Student: The binder is meant to cover a surface of strands and adjoining loops on an IrrE N-terminal-like domain-containing protein from Bacillales.

The target sequence is: MKDFIVAEVQRLIKKFKTRDPFLIAEKLGVHVVPWDFTDEVQGMYKYERKNKFIFINNNLGKVRNFVMGHELGHSVLHPKHNASFLKKNTFFPESKYERQASQFAVELLLPDECLSEYEDTHLSIYEIAEIYGVPREVAYLKKFKH

The starting minibinder, 66 residues long, is: MTEEEIRKLEKIFGKKIVKRMLKIYKKMKARGLINEPMKALGYAFLEEENPTEEEIEIVKEVKAEE

In silico complex, binder last:
């Protein structure tokens, strides 16, 4: 049984020839708005007046691409469902929609080939995920083809 | 929030929604429920999933004032 989130991510990567969530958002016409949130909110997706908006916290650091991929997941998987991504929810998603958006980001950023690419390094999957910008706490969401 | 940020949100979401958002934020912040104004946006649209009874009460109070 093929996971629909994995299928959608692979479709976008093939179409746009990139895993960069900011570039994919641009090509899809999604408006990306840097915003001075407090630490409480990492990002927010909003559909309004036929436009898609992703607000992204200016101070994310290493998790910036993951958070952008999460919000992009909302824009693709749940286009009319408004959502905010709280810092506390990285470890424990509040809903199915949040889990799916995080899975989208993980699948986008962490290629299936990451295990073979780093086979000789003795790194754990968690360390490998961090190399690709995926917080170790959500690495479990990755579905390898095997 | 700055006046510039408020104006930007008004262009995106409209003055009515932003006014409601700011009222909700003020009430929820006063009760220690939130500390980020943008968290009030979902409540302003009546789109939050699983709000607490206290949050529902605040939203109803703000809507009643409109």
């Amino acid at each position: 049984m093929k996971d629909f989130i994995v299928a959608e991510v692979q479709r976008l990567i093939k179409k746009f020839k990139t895993r960069d969530p900011f570039l994919i958002a641009e090509k899809l016409g999604v408006h990306v708005v840097p915003w001075d949130f407090t630490d409480e909110v990492q990002g927010m997706y909003k559909y309004e007046r036929k436009n898609k908006f992703i607000f992204i916290n200016n101070n994310l650091g290493k998790v910036r691409n993951f958070v952008m991929g999460h919000e992009l997941g909302h824009s693709v998987l749940h286009p009319k469902h408004n959502a905010s991504f709280l810092k506390k929810n990285t470890f424990f998603p509040e809903s199915k929609y949040e889990r799916q958006a995080s899975q989208f980001a993980v699948e986008l950023l962490l290629p299936d080939e990451c295990l073979s690419e780093y086979e000789d390094t003795h790194l754990s999957i968690y360390e490998i995920a961090e190399i690709y910008g995926v917080p170790r706490e959500v690495a479990y969401l990755k579905k390898f083809k095997h | 929030m700055t006046e510039e940020e408020i104006r930007k949100l008004e262009k995106i979401f409209g003055k009515k929604i932003v006014k409601r958002m700011l009222k909700i934020y003020k009430k929820m912040k006063a009760r220690g429920l939130i500390n980020e104004p943008m968290k009030a946006l979902g409540y302003a649209f009546l789109e939050e999933e699983n709000p607490t009874e206290e949050e529902i009460e605040i939203v109803k109070e703000v809507k009643a004032e409109e």

How are its variants judged?

Tutor: Each is compared with the running best. All structures and binding outcomes here come from computation, not experiment. The starting design has no reliable modelled position on the target.

Student: Is mutating the binder's methionine 38 to isoleucine predicted to strengthen or weaken binding?

Tutor: It is predicted to weaken it. The mutation puts a branched side chain in helix 3, but neither design docks convincingly, so the cause is unclear.

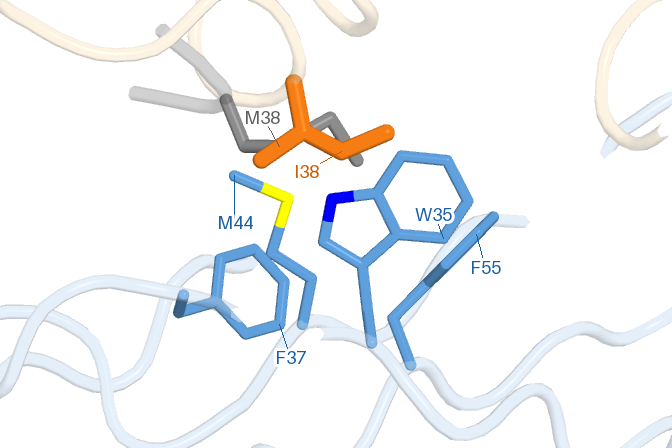
Methionine 38 to isoleucine near the target's Trp35, Phe37, Met44 and Phe55, with the old side chain gray, the new one orange and target residues blue. In every panel, a dashed line is a polar contact in that particular model; the text follows the consensus of the predictions, so the two can differ.

Student: Leucine 9 to phenylalanine with glutamate 49 to phenylalanine would impair recognition of the target. True?

Tutor: True, as predicted. With aromatic rings added in helix 1 and a loop, placement remains uncertain, and neither mutation can be singled out.

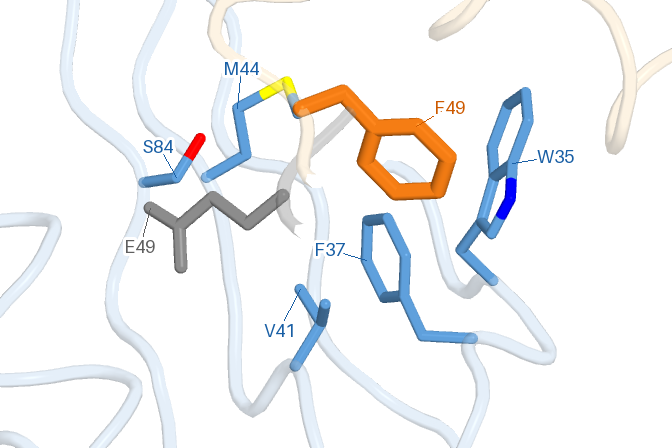
Glutamate 49 to phenylalanine, with the old binder laid onto the new pose, near the target's Trp35, Phe37 and Met44.

Student: Suppose I claim that methionine 38 to phenylalanine with glutamate 47 to leucine beats the running best. Do you agree?

Tutor: I disagree; it is expected to bind worse. Helix 3 gains bulk and a loop loses a charge, but there are no trustworthy contacts to interpret.

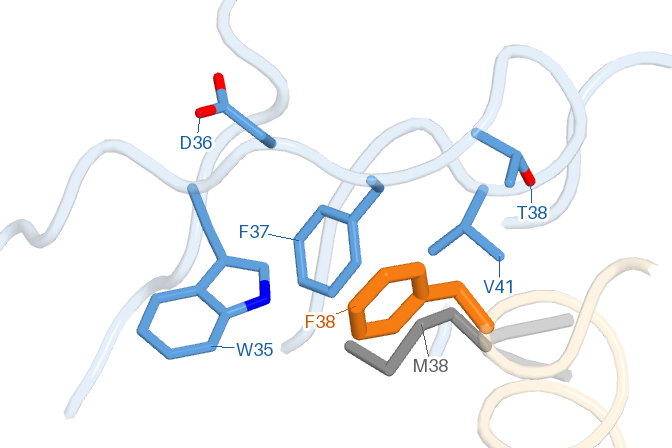
Methionine 38 to phenylalanine, with the old binder laid onto the new pose, near the target's Trp35, Phe37 and Val41.

Student: Is the binder improved by phenylalanine 13 to histidine?

Tutor: It appears not; predicted binding worsens. This helix 1 ring becomes more polar, and the binder still has no settled position.

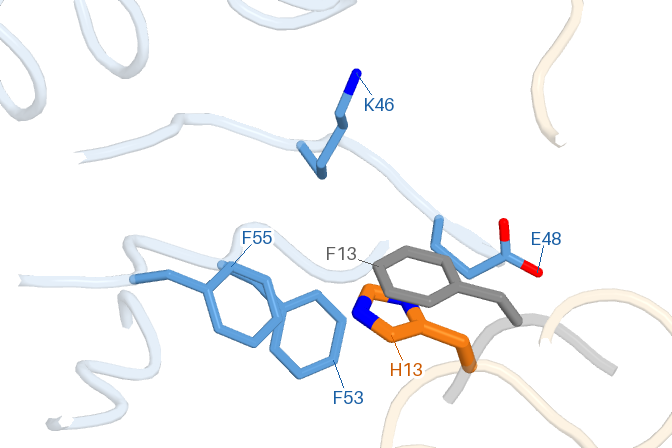
Phenylalanine 13 to histidine near the target's Lys46, Glu48, Phe53 and Phe55.

Student: Does glutamate 36 to arginine hurt binding?

Tutor: Yes, the prediction says it does. It reverses a charge in a binder loop, though the docking is too doubtful to say why that matters.

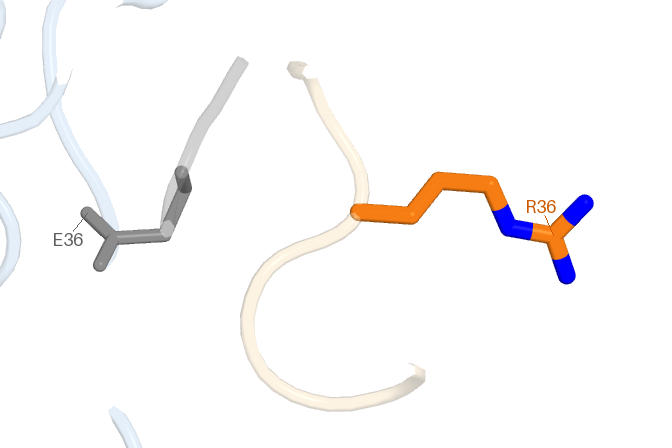
Glutamate 36 to arginine, with the old binder laid onto the new pose and no target residue close enough to draw.

Student: After glutamate 36 to leucine and glutamate 47 to leucine, how well does it bind?

Tutor: Less well than before, by prediction. Two loop acids become hydrophobic, again without a dependable pose. The starting design remains the running best.

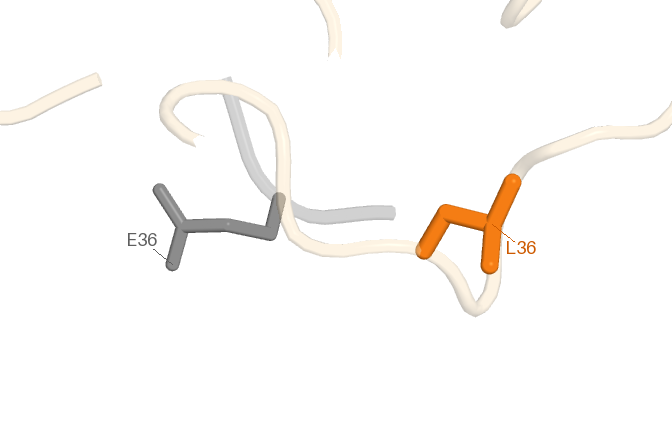
Glutamate 36 to leucine, with the old binder laid onto the new pose and no target residue within drawing range.

Student: Is glutamate 36 to aspartate with phenylalanine 45 to tyrosine predicted to strengthen or weaken binding?

Tutor: It is predicted to strengthen it greatly, and a credible pose emerges. The binder's loop residue Asp36 rests against the target's Phe37, Thr38 and Val41, and hydrogen-bonds to Thr38, including its backbone. In helix 3, Tyr45 lies against the target's Lys46 and hydrogen-bonds to its Glu48.

The shorter acid may fit that target loop better, and tyrosine supplies a hydroxyl that phenylalanine lacks. The mutations arrive together, so they share the credit, and both are carried forward.

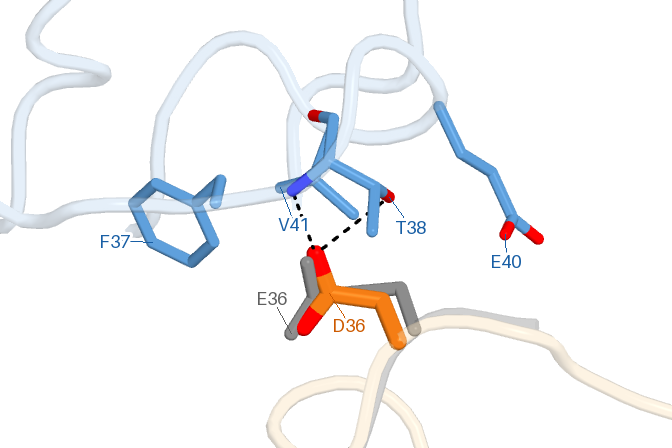
Glutamate 36 to aspartate beside the target's Phe37, Thr38, Glu40 and Val41.

Student: Lysine 39 to leucine would impair recognition. True?

Tutor: Not true; recognition is predicted to improve. In helix 3, Lys39 touches the target's Glu40 and Val41 and forms a salt bridge with Glu40. Leucine gives up the bridge but keeps both neighbors and reaches the target's Leu86. Hydrophobic packing seems worth more here than the charge pair, and Leu39 joins the running best.

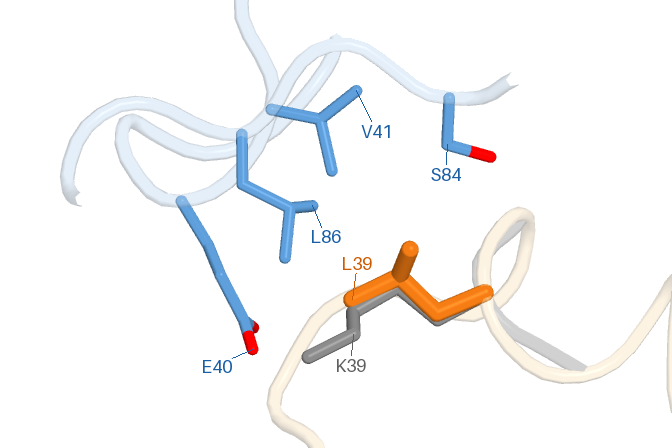
Lysine 39 to leucine among the target's Glu40, Val41, Ser84 and Leu86.

Student: My next claim is that glutamate 5 to glutamine gives a better binder. Agree or disagree?

Tutor: Disagree; it is computed to bind far worse. Glu5, in helix 1, leans on the target's Trp35 and lies near the like charge of the target's Asp36. Removing that repulsion sounds helpful, yet the variant no longer docks reliably. The contacts don't explain this.

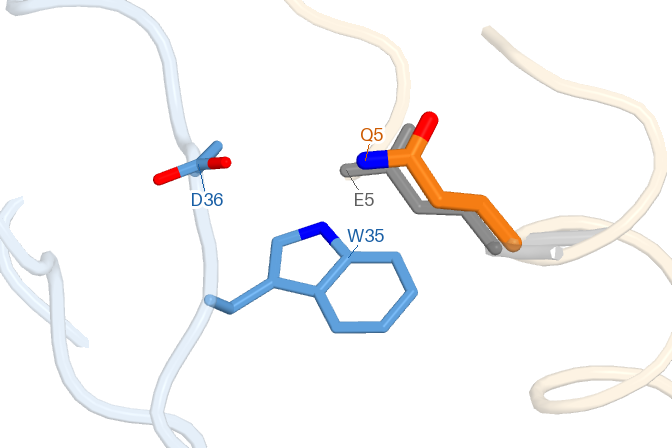
Glutamate 5 to glutamine, with the variant laid onto the earlier pose, beside the target's Trp35 and Asp36.

Student: Is the binder improved by leucine 46 to glycine?

Tutor: It appears so; predicted binding improves, and the running best takes on Gly46. Neither residue keeps a steady contact with the target from this loop. Glycine may let the backbone relax between the binder's Tyr45 and Glu47, but that is conjecture.

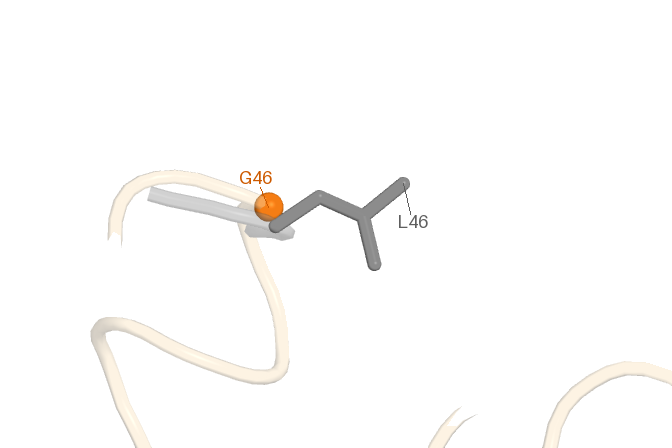
Leucine 46 to glycine, with no target residue near enough to draw.

Student: Does leucine 39 to asparagine with leucine 41 to tyrosine hurt binding?

Tutor: Yes, severely, in the prediction. Both sit in helix 3. In the running best, Leu39 now meets the target's Glu40, Val41 and Phe85; asparagine hydrogen-bonds to Glu40 and keeps Val41 but loses Phe85. Leu41 touches the target's Met44, and tyrosine extends to its Lys46 and Asn82 too. Meanwhile, the binder's Glu47 loses its salt bridge to Lys46. Lost hydrophobic packing, crowding by the ring, or both could be responsible.

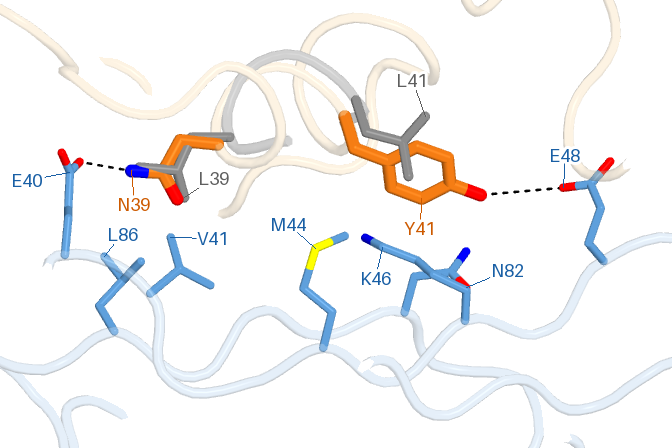
Leucine 39 to asparagine and leucine 41 to tyrosine near the target's Glu40, Val41, Met44, Lys46 and Asn82.

Student: After glutamate 5 to glutamine and proline 51 to leucine, how well does it bind?

Tutor: The prediction is less well than before. Gln5 stays against the target's Trp35 without the charge repulsion, and loop position 51 makes no lasting contact either way. The loss is milder than with glutamine alone, but the running best has changed since, so Leu51 cannot be credited.

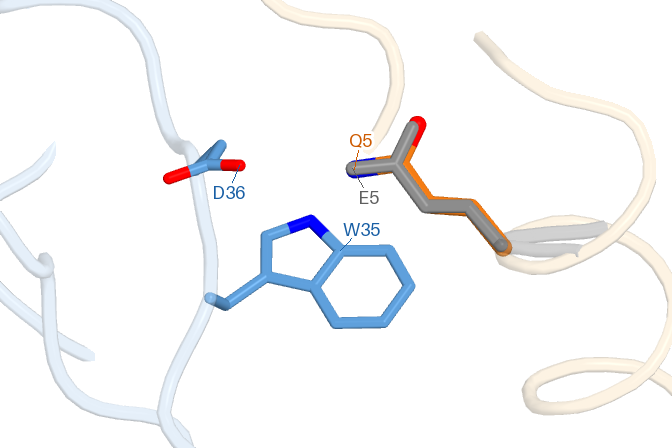
Glutamate 5 to glutamine next to the target's Trp35 and Asp36.

Student: Is methionine 1 to arginine predicted to strengthen or weaken binding?

Tutor: It is predicted to weaken it sharply. At the binder's flexible-looking tip, methionine only grazes the target's Trp35, and arginine just brushes the target's Asp36. Such faint contacts don't account for so large a drop.

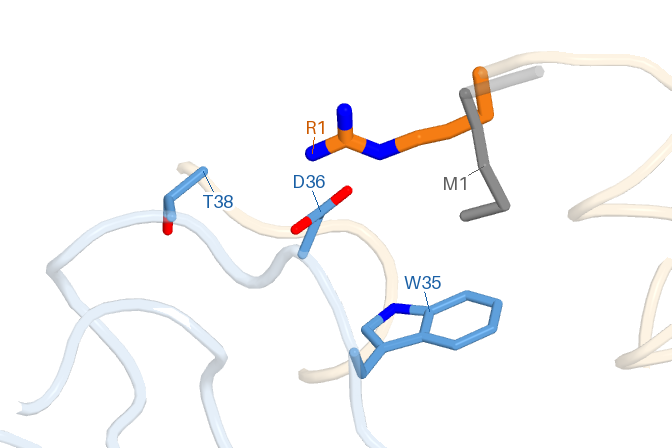
Methionine 1 to arginine near the target's Trp35, Asp36 and Thr38.

Student: Leucine 39 to methionine would impair recognition. True?

Tutor: True, the modelled recognition suffers. Methionine keeps the target's Glu40 and Val41 but misses Phe85. Lysine and asparagine also fail to reach that Phe85 and Leu86 stretch, which suggests that leucine's branched shape matters as well as its hydrophobicity.

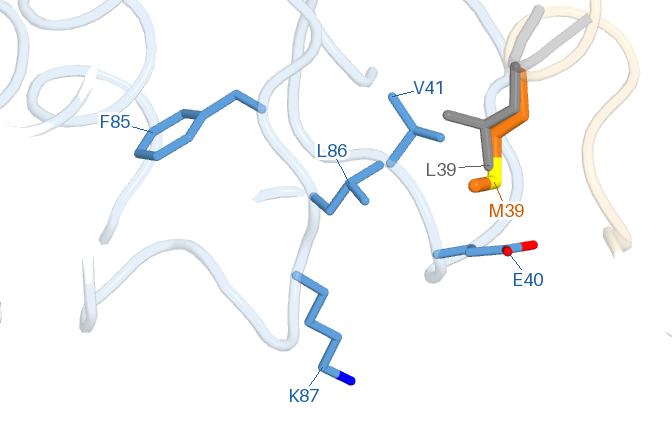
Leucine 39 to methionine among the target's Glu40, Val41, Phe85 and Leu86.

Student: I claim that phenylalanine 13 to glutamate outdoes the running best. Do you agree?

Tutor: No, it is expected to bind much worse. Phe13 lies across the target's Lys46, Glu48 and Phe55. Glutamate gains a salt bridge to Lys46, but loses the ring's packing and sits near the negative Glu48. The binder's Tyr45 also slips off Lys46, although its Ile12 gains a backbone hydrogen bond to the target's Arg49. Together with the histidine result, this suggests a preference for a nonpolar ring.

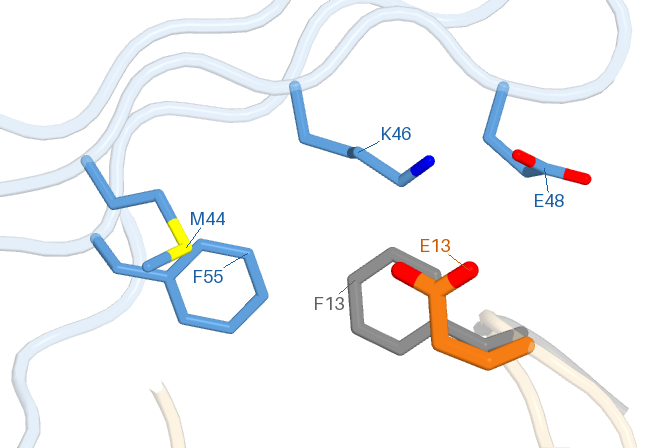
Phenylalanine 13 to glutamate near the target's Met44, Lys46, Glu48 and Phe55.

Student: Is the binder improved by glutamate 5 to methionine with glutamate 47 to threonine?

Tutor: It appears not; predicted binding falls steeply. Met5 still touches the target's Trp35. Thr47, however, loses everything Glu47 has: the salt bridge to the target's Lys46, and the packing and backbone hydrogen bond with its Asn82. Again the binder's Tyr45 leaves Lys46 while its Ile12 bonds to Arg49. Losing the acid at 47 plausibly matters, but this variant doesn't isolate it.

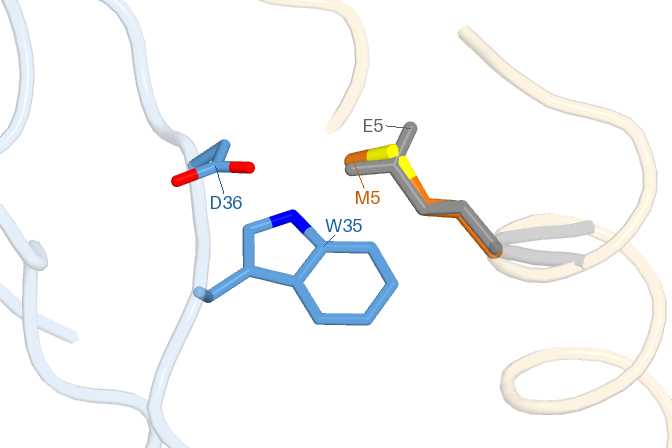
Glutamate 5 to methionine beside the target's Trp35 and Asp36.

Student: Does glutamate 5 to proline hurt binding?

Tutor: Yes, badly, as computed. The binder adopts a different pose, with Pro5 against the target's Val33 and Pro34 rather than Trp35. Proline can disturb a helix, but every variant replacing Glu5 fares worse, so losing glutamate itself may matter.

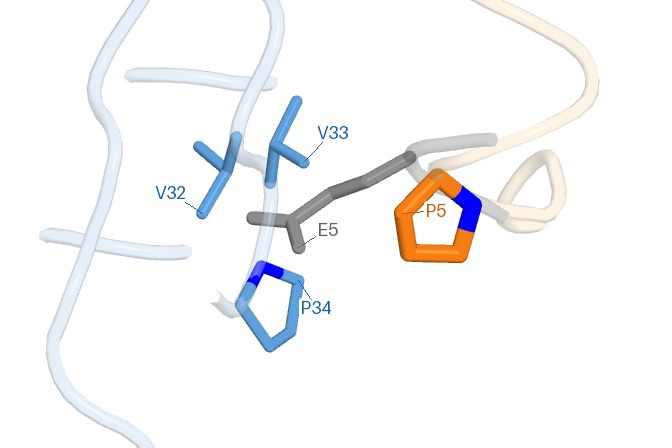
Glutamate 5 to proline, with the old binder laid onto the new pose, near the target's Val32, Val33 and Pro34.

Student: Which design is best overall?

Tutor: The one carrying glutamate 36 to aspartate, lysine 39 to leucine, phenylalanine 45 to tyrosine and leucine 46 to glycine. It is predicted to bind far better than the start, with a confidently modelled interface.

Its sequence is: MTEEEIRKLEKIFGKKIVKRMLKIYKKMKARGLINDPMLALGYAYGEEENPTEEEIEIVKEVKAEE

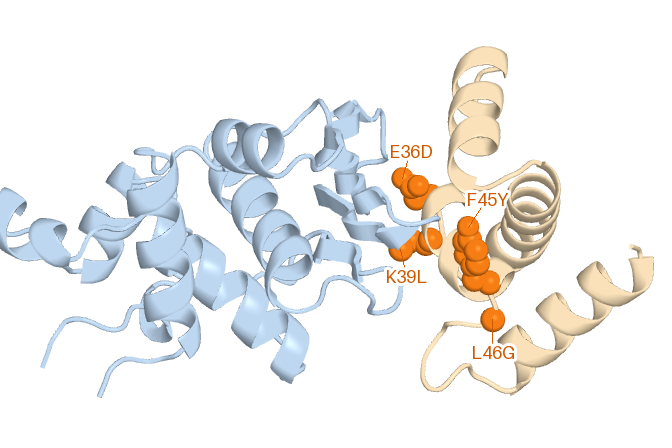
The final complex, with the target pale blue, the binder pale orange and the side chains that differ from the start as orange spheres.

Student: So what does this target want from a binder?

Tutor: The predictions favor a hydrophobic center. The binder's Leu9, Ile12, Phe13, Met38 and Leu41 together cover the target's Trp35, Phe37, Met44, Phe53 and Phe55, while Leu39 fits against its Val41 and Phe85.

Around that, they favor well-placed polar groups: a short acid at binder position 36 for the target's Thr38, backbone hydrogen bonds from positions 35 and 36 to its Glu40, tyrosine at 45 for its Glu48, and glutamate at 47 for its Lys46. They also prefer glycine at binder position 46 and glutamate at 5, for reasons the contacts leave open.

They argue against arginine at position 1, polar residues at 13, and lysine or methionine in place of Leu39. At both 13 and 39, the modelled interface does better with nonpolar packing than with a salt bridge.